The binder covers a patch of β-strands and an adjoining loop on a peptide methionine sulfoxide reductase from Roseobacteraceae. The strands offer several small, mostly nonpolar side chains, while the loop and the strand leading into it carry acidic ones.

Target sequence, possibly one domain of the enzyme: MAAFQALPAGTHIGKYQGARYVFSKTSFANGKSWKLVAEQLDGPDYISLNLYALQDRTVIRPCEMSLSKVCDFILGLRPEPEDQ

Starting binder, a nanobody: QVQLQESGGGLVQAGGSLRLSCAASGSISDFQSVGWYRQAPGKQRELVAVIFLGKPAYADSVKGRFTISRDNAKNTVYLQMDSLRPEDTAVYYCNARLRSDLRVNYWGQGTQVTVSS

Modelled complex:
């Protein structure tokens, strides 16, 4: 998914639907597997998903939450600029 | 269930330094996140710094001046505050979220930091 690929690797702050989140995007298995975890800053929400990059498709596996929740988060998350 | 206790606050002149400590009752290796927020009178509580999955992130207002760190053996999280400014004056709160229960935030009692110009 292009929106997921555009997210920076590592730990960053971003905005989603007016709230700020800290998020971490990590690769495994030489880029074949990814994990995205996020927490709402000073709030109750959290996101957890694995993403598997197969040769001809991408599979998203949410952790204890709906697929629509994690997909909406990925599409709506806007990383905040560091020093740029 | 998790208890957090801040210390190290006080009065300091602008340009000075302070180091805050947050002692935890559980193992800090079990935290998904642990960090510092601050609240000035009449303002909303705001993020200062957080260690999330072992990696630090900072609010823009403190980047390059503050450093968050942890000591797993002492079960303590630190905030080193350098080049302090009067606008850093606030009550500083330690906050944590356990990997086993991400629904709940744990908060300390707060420690006052006052930066005089």
């Amino acid at each position: 998914m292009a929106a997921f690929q555009a997210l920076p690797a590592g730990t960053h702050i971003g905005k989603y639907q007016g709230a700020r989140y800290v998020f971490s995007k990590t690769s495994f298995a030489n880029g074949k597997s990814w994990k995205l975890v996020a927490e709402q800053l000073d709030g109750p929400d959290y996101i957890s998903l694995n993403l598997y990059a197969l040769q001809d498709r991408t599979v998203i596996r949410p952790c204890e939450m709906s697929l629509s929740k994690v997909c909406d988060f990925i599409l709506g998350l806007r990383p905040e600029p560091e020093d740029q | 269930q998790v208890q957090l206790q801040e210390s190290g606050g006080g009065l300091v002149q602008a340009g000075g330094s302070l180091r805050l400590s947050c002692a935890a009752s559980g193992s800090i290796s079990d935290f998904q996140s642990v960090g510092w927020y601050r609240q000035a009178p009449g303002k909303q509580r705001e993020l200062v710094a957080v260690i999330f999955l072992g990696k630090p992130a900072y609010a823009d207002s403190v980047k390059g001046r503050f450093t968050i760190s942890r000591d797993n053996a002492k079960n303590t999280v630190y905030l080193q505050m350098d080049s302090l400014r009067p606008e850093d004056t606030a009550v500083y709160y330690c906050n944590a979220r356990l990997r086993s229960d991400l629904r709940v935030n744990y908060w300390g009692q707060g420690t006052q930091v006052t930066v005089s110009s």

Numbering runs sequentially along each chain, with no antibody scheme. Every structure and binding outcome here comes from a model, and none is measured.

The target's strands contribute T11, I13, V22 to S24, V37 to Q40, and Y46, and the loop runs from L41 to D45. The binder meets them with its three CDR loops and part of its framework. Each mutant is built on the running best, initially the starting binder.

## Mutant 1: S33T and F52K

Computed against the running best, S33T with F52K is strongly negative for binding. Beforehand, the binder's S33 in CDR1 hydrogen-bonds to target E39, and its F52 in CDR2 lies across target T11, V22 to S24, and V37 to E39. The mutant cannot be placed reliably. Trading a broad ring for a charged chain may be costly here, but the two mutations are not separated.

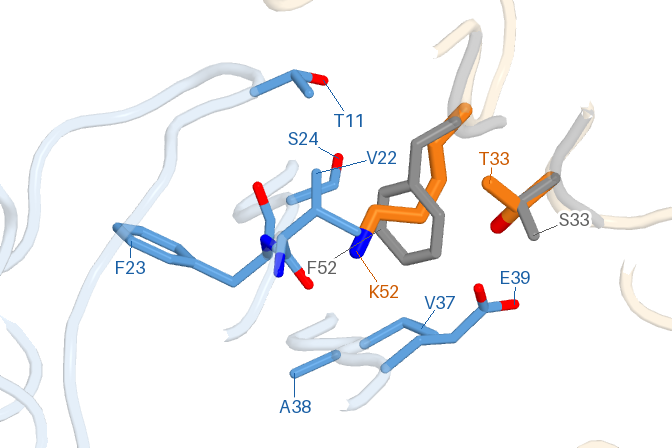
F52K and S33T laid onto the earlier pose near target V22, V37 and E39, with old side chains gray, new ones orange and target residues blue. In every panel, a dashed line is a polar contact in that particular model; the discussion ignores those that don't recur across predictions.

## Mutant 2: R103H

Per the model, R103H probably leaves recognition of the target intact. The binder's R103, in CDR3, only grazes target P44 and Y46. Histidine settles against Y46, but the closer contact brings no clear gain, and arginine stays.

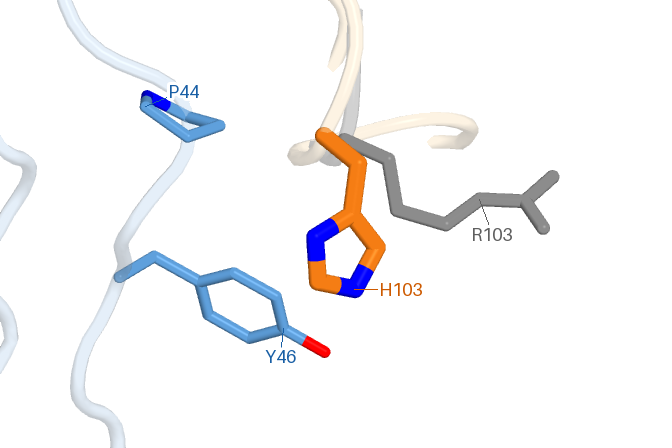
R103H beside target P44 and Y46.

## Mutant 3: L102M

With L102M included, the binder is predicted to underperform the running best. Both side chains rest on target Y46 from CDR3. Elsewhere, binder Q32 loses its packing against target E39, and binder R97 its hydrogen bond to the target's P44 backbone. Methionine may unsettle its neighbors, so leucine stays.

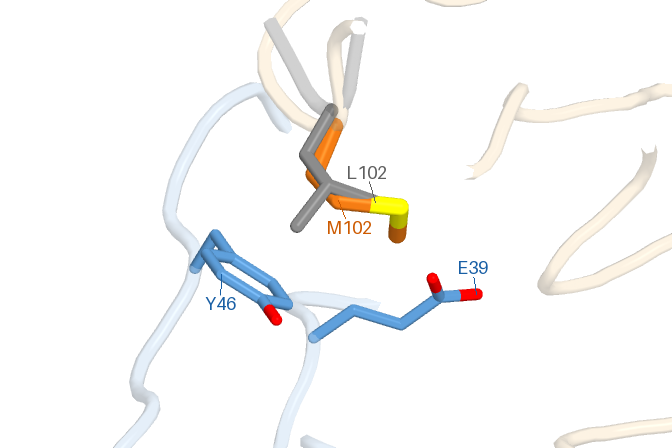
L102M with target E39 and Y46.

## Mutant 4: A57V and V104P

The computed outcome for A57V with V104P is flat for binding. In CDR2, valine keeps alanine's contact with target I13 and also reaches T11. Binder position 104 has no lasting contact either way. Meanwhile binder D101 approaches the like-charged target E64, and contacts with target V22, E39 and P44 thin out. Gains and losses may cancel, and the pair is dropped.

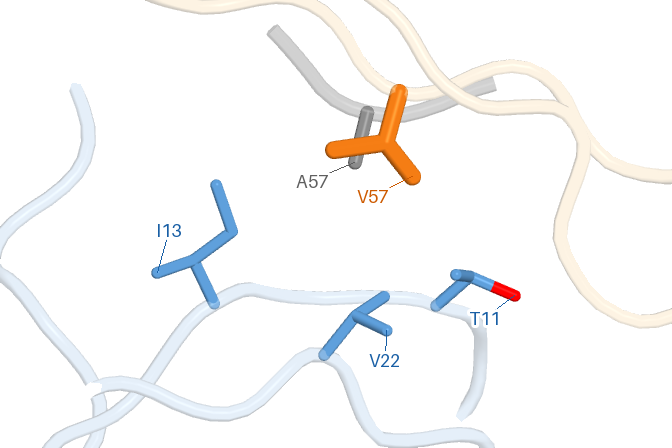
A57V among target T11, I13 and V22.

## Mutant 5: L102S

The model suggests that L102S probably preserves recognition of the target. Serine replaces leucine's packing on target Y46 with hydrogen bonds to Y46 and S48. The binder shifts, and its Q32 moves from target E39 to V37. This looks like an even trade between two arrangements, and it is not kept.

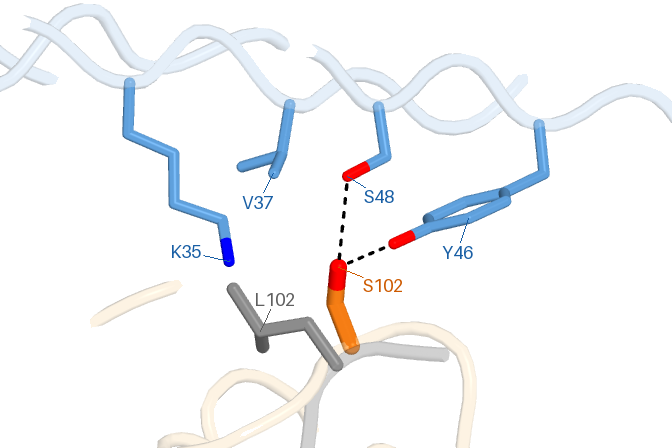
L102S near target K35, V37, Y46 and S48, with the old binder laid onto the new pose.

## Mutant 6: V50H and F52L

As long as V50H and F52L are included, the binder is expected to fall far below the running best. Originally these CDR2 residues share target V22, with F52 spreading over the surrounding strands. The mutant finds no dependable pose. A bulkier, polar residue at 50 or the missing ring at 52 could be responsible.

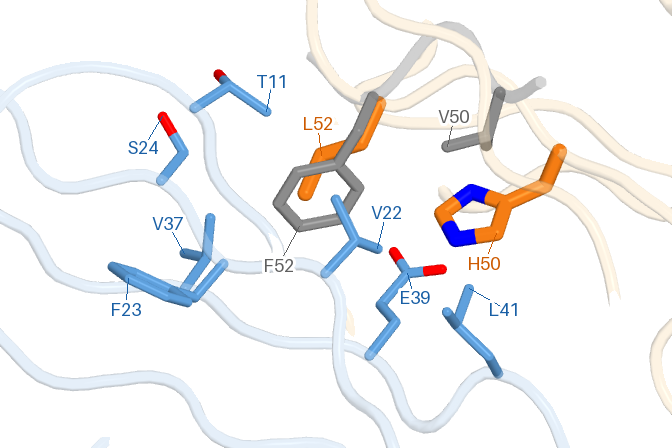
V50H and F52L near target T11, V22, V37 and L41.

## Mutant 7: A57V

Computed against the running best, A57V alone is positive for binding. Valine touches target I13, as alanine does, while binder V50 loses contact with target V22. The larger nonpolar side chain may fit I13 more snugly, though the contacts do not show why it helps. This becomes the running best, and it suggests that V104P masks the benefit in mutant 4.

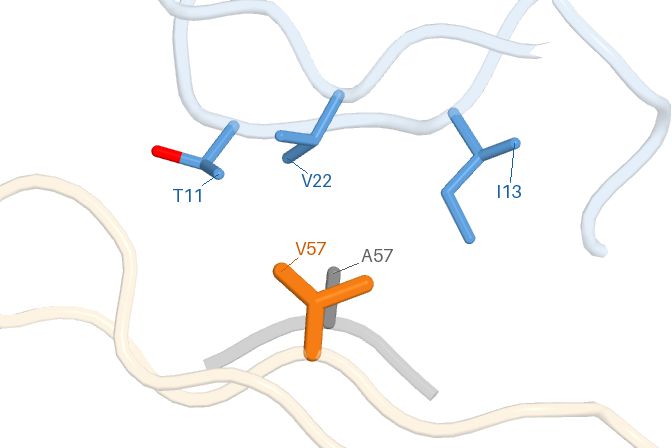
A57V beside target T11, I13 and V22.

## Mutant 8: R103H

Per the model, R103H on this new background probably leaves recognition unchanged. Histidine again turns a glancing contact into packing against target Y46, while binder Q32 loses its packing on target E39. The position appears tolerant, and arginine stays.

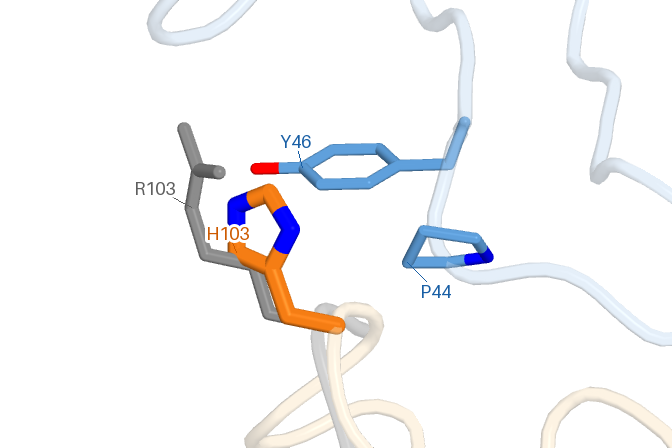
R103H next to target P44 and Y46.

## Mutant 9: F52L and R97D

Carrying F52L and R97D, the binder is predicted to trail the running best badly. The binder's R97, in CDR3, normally forms a salt bridge with target E39 and hydrogen-bonds to the backbone of Q40, G43, P44 and D45. Aspartate can do neither, and in a different pose it pairs with target K35. Binder L52 meets target T11 and V22 to S24 but leaves V37 to E39. Either mutation could drive the loss.

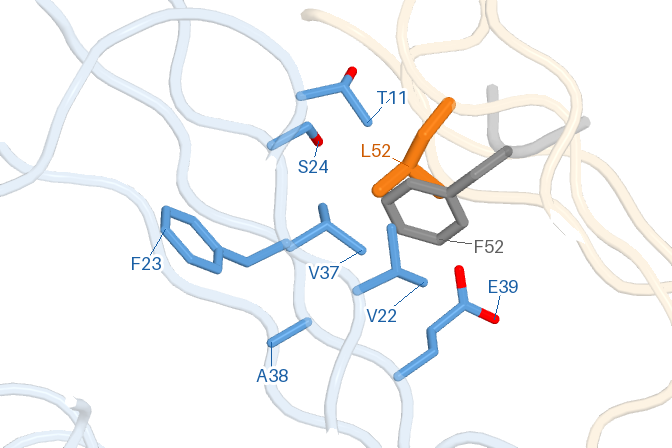
F52L with target T11, V22 to S24, and V37 to E39.

## Mutant 10: L53N and D101N

The computed result of L53N with D101N is strongly negative for binding. In CDR2, L53 lies against target V37, whereas asparagine hydrogen-bonds to target S24 instead. Binder Q32 also leaves target E39. Since binder position 101 has no stable contact before or after, the lost nonpolar packing is the likelier cause, though it is not isolated.

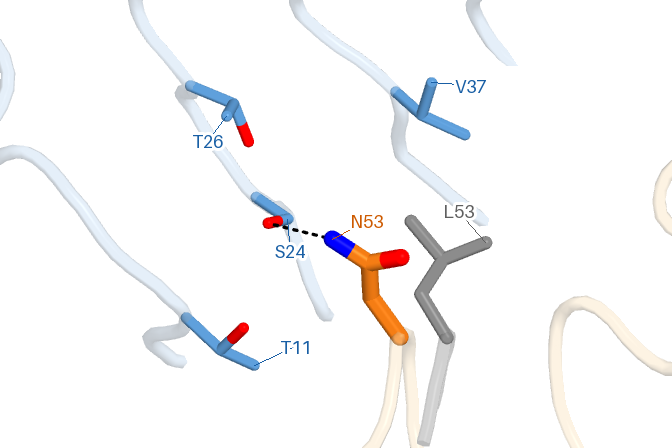
L53N near target T11, S24, T26 and V37.

## Mutant 11: K55S and L102F

According to the model, K55S with L102F probably impairs recognition of the target. Binder position 55, in CDR2, still touches target T11, and 102 still touches Y46. Binder Q32 gains contact with Y46 but loses packing on E39, and binder R97 releases the target's P44 backbone. Removing a positive charge near an acidic target, or adding bulk at 102, might explain the decline.

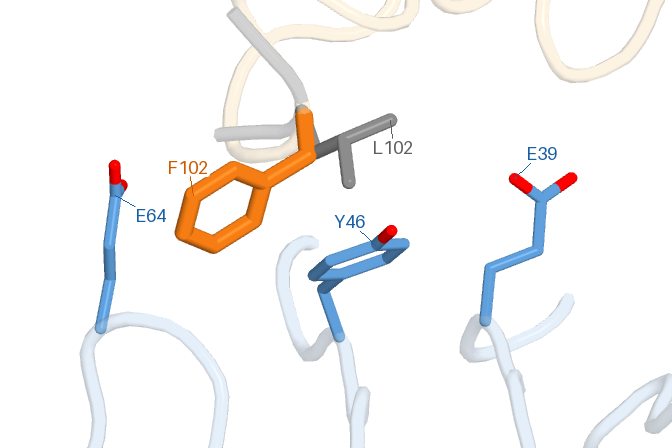
L102F with target E39, Y46 and E64.

## Mutant 12: Q32N and N105D

With Q32N and N105D included, the binder is expected to underperform the running best by a wide margin. The shorter N32 in CDR1 keeps the hydrogen bond to target E39 but loses the packing. In CDR3, N105 hydrogen-bonds to the target's G43 backbone, which D105 merely brushes. Binder framework residues Y37 and R45 also let go of target D42. Repulsion between the new aspartate and the acidic loop is a plausible contributor.

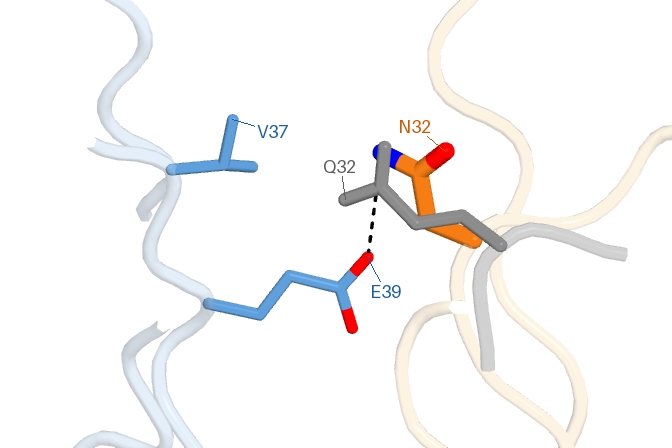
Q32N beside target V37 and E39.

## Mutant 13: F52N and L102F

Computed against the running best, F52N with L102F is negative for binding. Binder N52 hydrogen-bonds to target T11 and touches V22, covering much less than the ring does. The pose shifts, and binder F102 spreads over target V37, E39, Y46 and S48. That new coverage may offset part of the loss, but the pair is not kept.

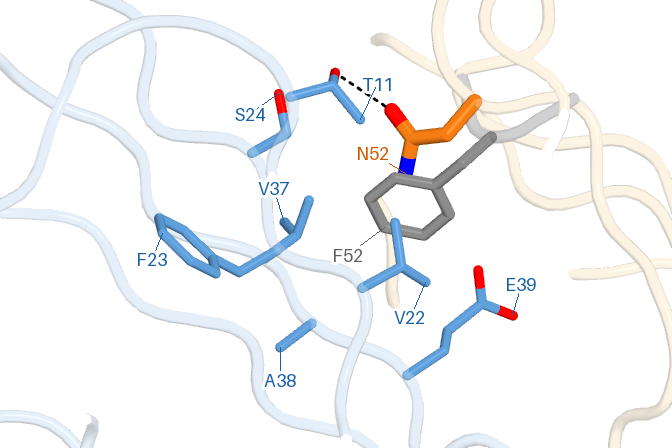
F52N with target T11, V22 to S24, and V37 to E39.

## Mutant 14: F52L

Per the model, F52L alone probably impairs recognition of the target severely. Leucine holds target V22 to S24 but no longer reaches V37 to E39. Binder V50 regains target V22, while binder Q32 and R97 each lose some contact. This isolates position 52: being hydrophobic is evidently not enough, and the flat ring seems to matter because it spans neighboring strands.

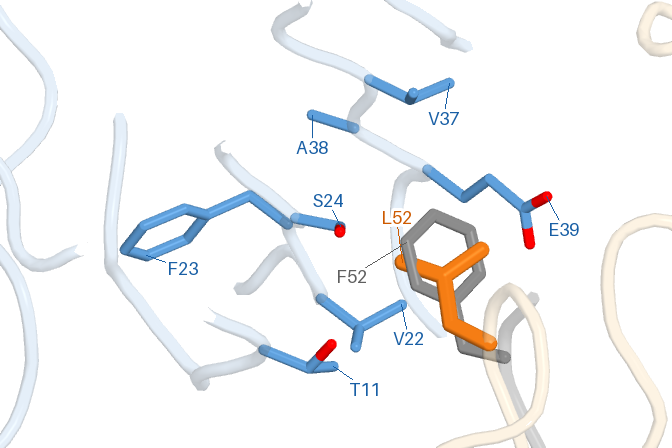
F52L facing target V22 to S24 and V37 to E39.

## Mutant 15: S33K

As long as S33K is included, the binder is predicted to lag behind the running best. Lysine replaces serine's hydrogen bond to target E39 with a salt bridge and packing. However, binder Y37 and R45 lose their hold on target D42. The longer side chain may displace the framework, costing more than the new charge pair earns.

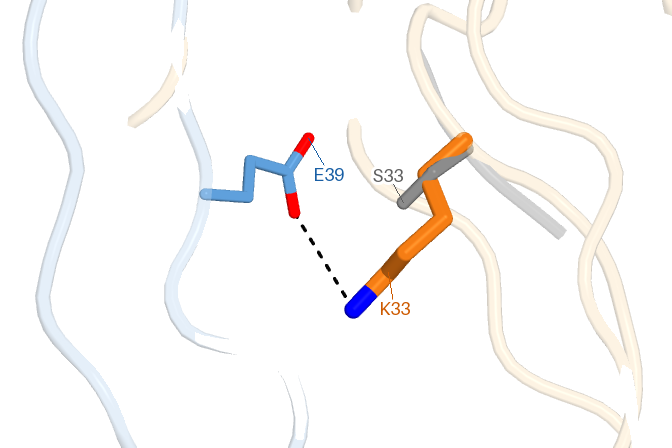
S33K beside target E39.

## Mutant 16: Y58F and R97K

The computed outcome for Y58F with R97K is positive for binding. In CDR2, binder Y58 only skims target I13, and F58 makes no lasting contact. Binder K97 still lies against target E39 and hydrogen-bonds to the Q40 and G43 backbone, but gives up the salt bridge and the bonds to P44 and D45. Binder F52 regains target T11. These contacts do not readily explain the gain, and neither mutation can take sole credit. Both join A57V in the running best.

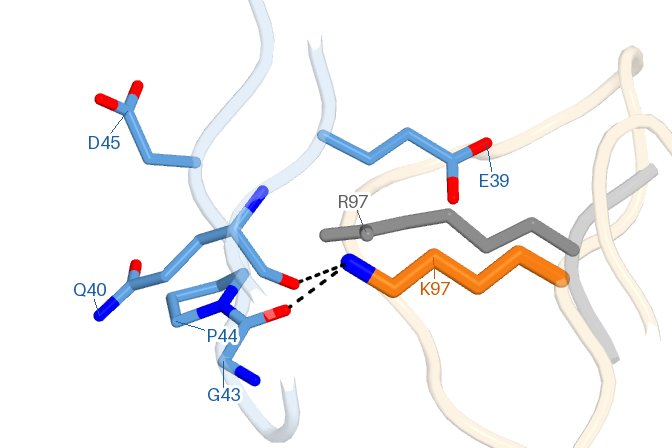
R97K with target E39, Q40, G43, P44 and D45.

## Mutant 17: F52Y and K97A

The model indicates that F52Y with K97A probably damages recognition greatly. No trustworthy pose emerges. Tyrosine adds a hydroxyl to the ring lying across the target's strands, and alanine removes the amine that bonds to the target's Q40 and G43 backbone. Either could be disruptive, so tyrosine cannot be judged on its own.

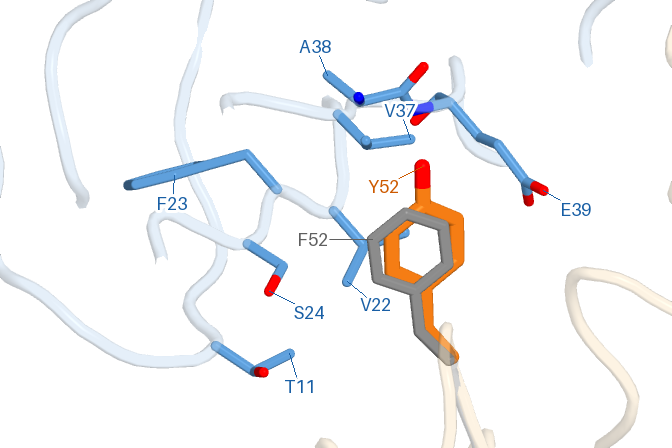
F52Y laid onto the earlier pose, with target T11, V22 to S24, and V37 to E39.

## Mutant 18: S33T and N105D

With S33T and N105D included, the binder is expected to fall well short of the running best. Binder T33 preserves the hydrogen bond to target E39, but D105 loses the one to the G43 backbone, and binder F52 slips off target T11 and A38. Both mutants containing N105D fare poorly, which casts suspicion on the acid, although it never appears alone.

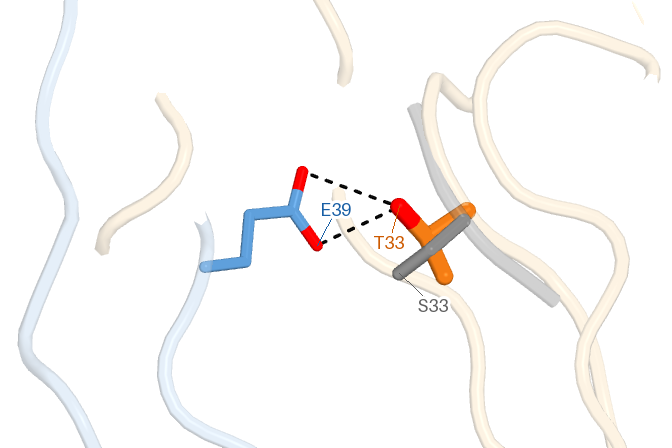
S33T beside target E39.

## The overall best

Mutant 16, carrying A57V, Y58F and R97K, is the overall best. It is predicted to bind far better than the starting binder, with moderate confidence in the modelled interface.

Final sequence: QVQLQESGGGLVQAGGSLRLSCAASGSISDFQSVGWYRQAPGKQRELVAVIFLGKPVFADSVKGRFTISRDNAKNTVYLQMDSLRPEDTAVYYCNAKLRSDLRVNYWGQGTQVTVSS

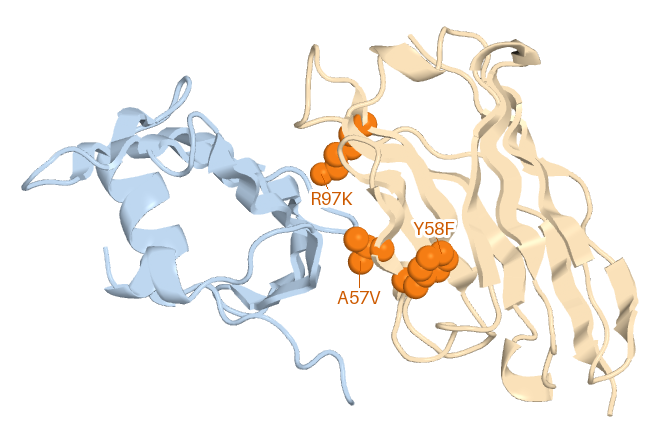
The whole final complex, with the target pale blue, the binder pale orange and the side chains that differ from the start as orange spheres.

## What this target wants

On the target's strands, the predictions favor phenylalanine at binder position 52, spanning V22 to S24 and V37 to E39. Beside it they favor valine at 57 against target I13 and, less certainly, leucine at 53 against target V37.

Around target E39 and the acidic loop, they favor hydrogen-bond donors at binder positions 32, 33 and 105, and a positive side chain at 97, best seen as lysine together with F58. Framework Y37 and R45 should stay within reach of target D42. Near target Y46 there is more freedom: binder position 102 accepts leucine or serine, and 103 accepts arginine or histidine.

The predictions argue against replacing the binder's F52, or introducing lysine at 33 or methionine at 102. On the evidence of paired mutations only, they also disfavor aspartate at 97 or 105 and alanine at 97.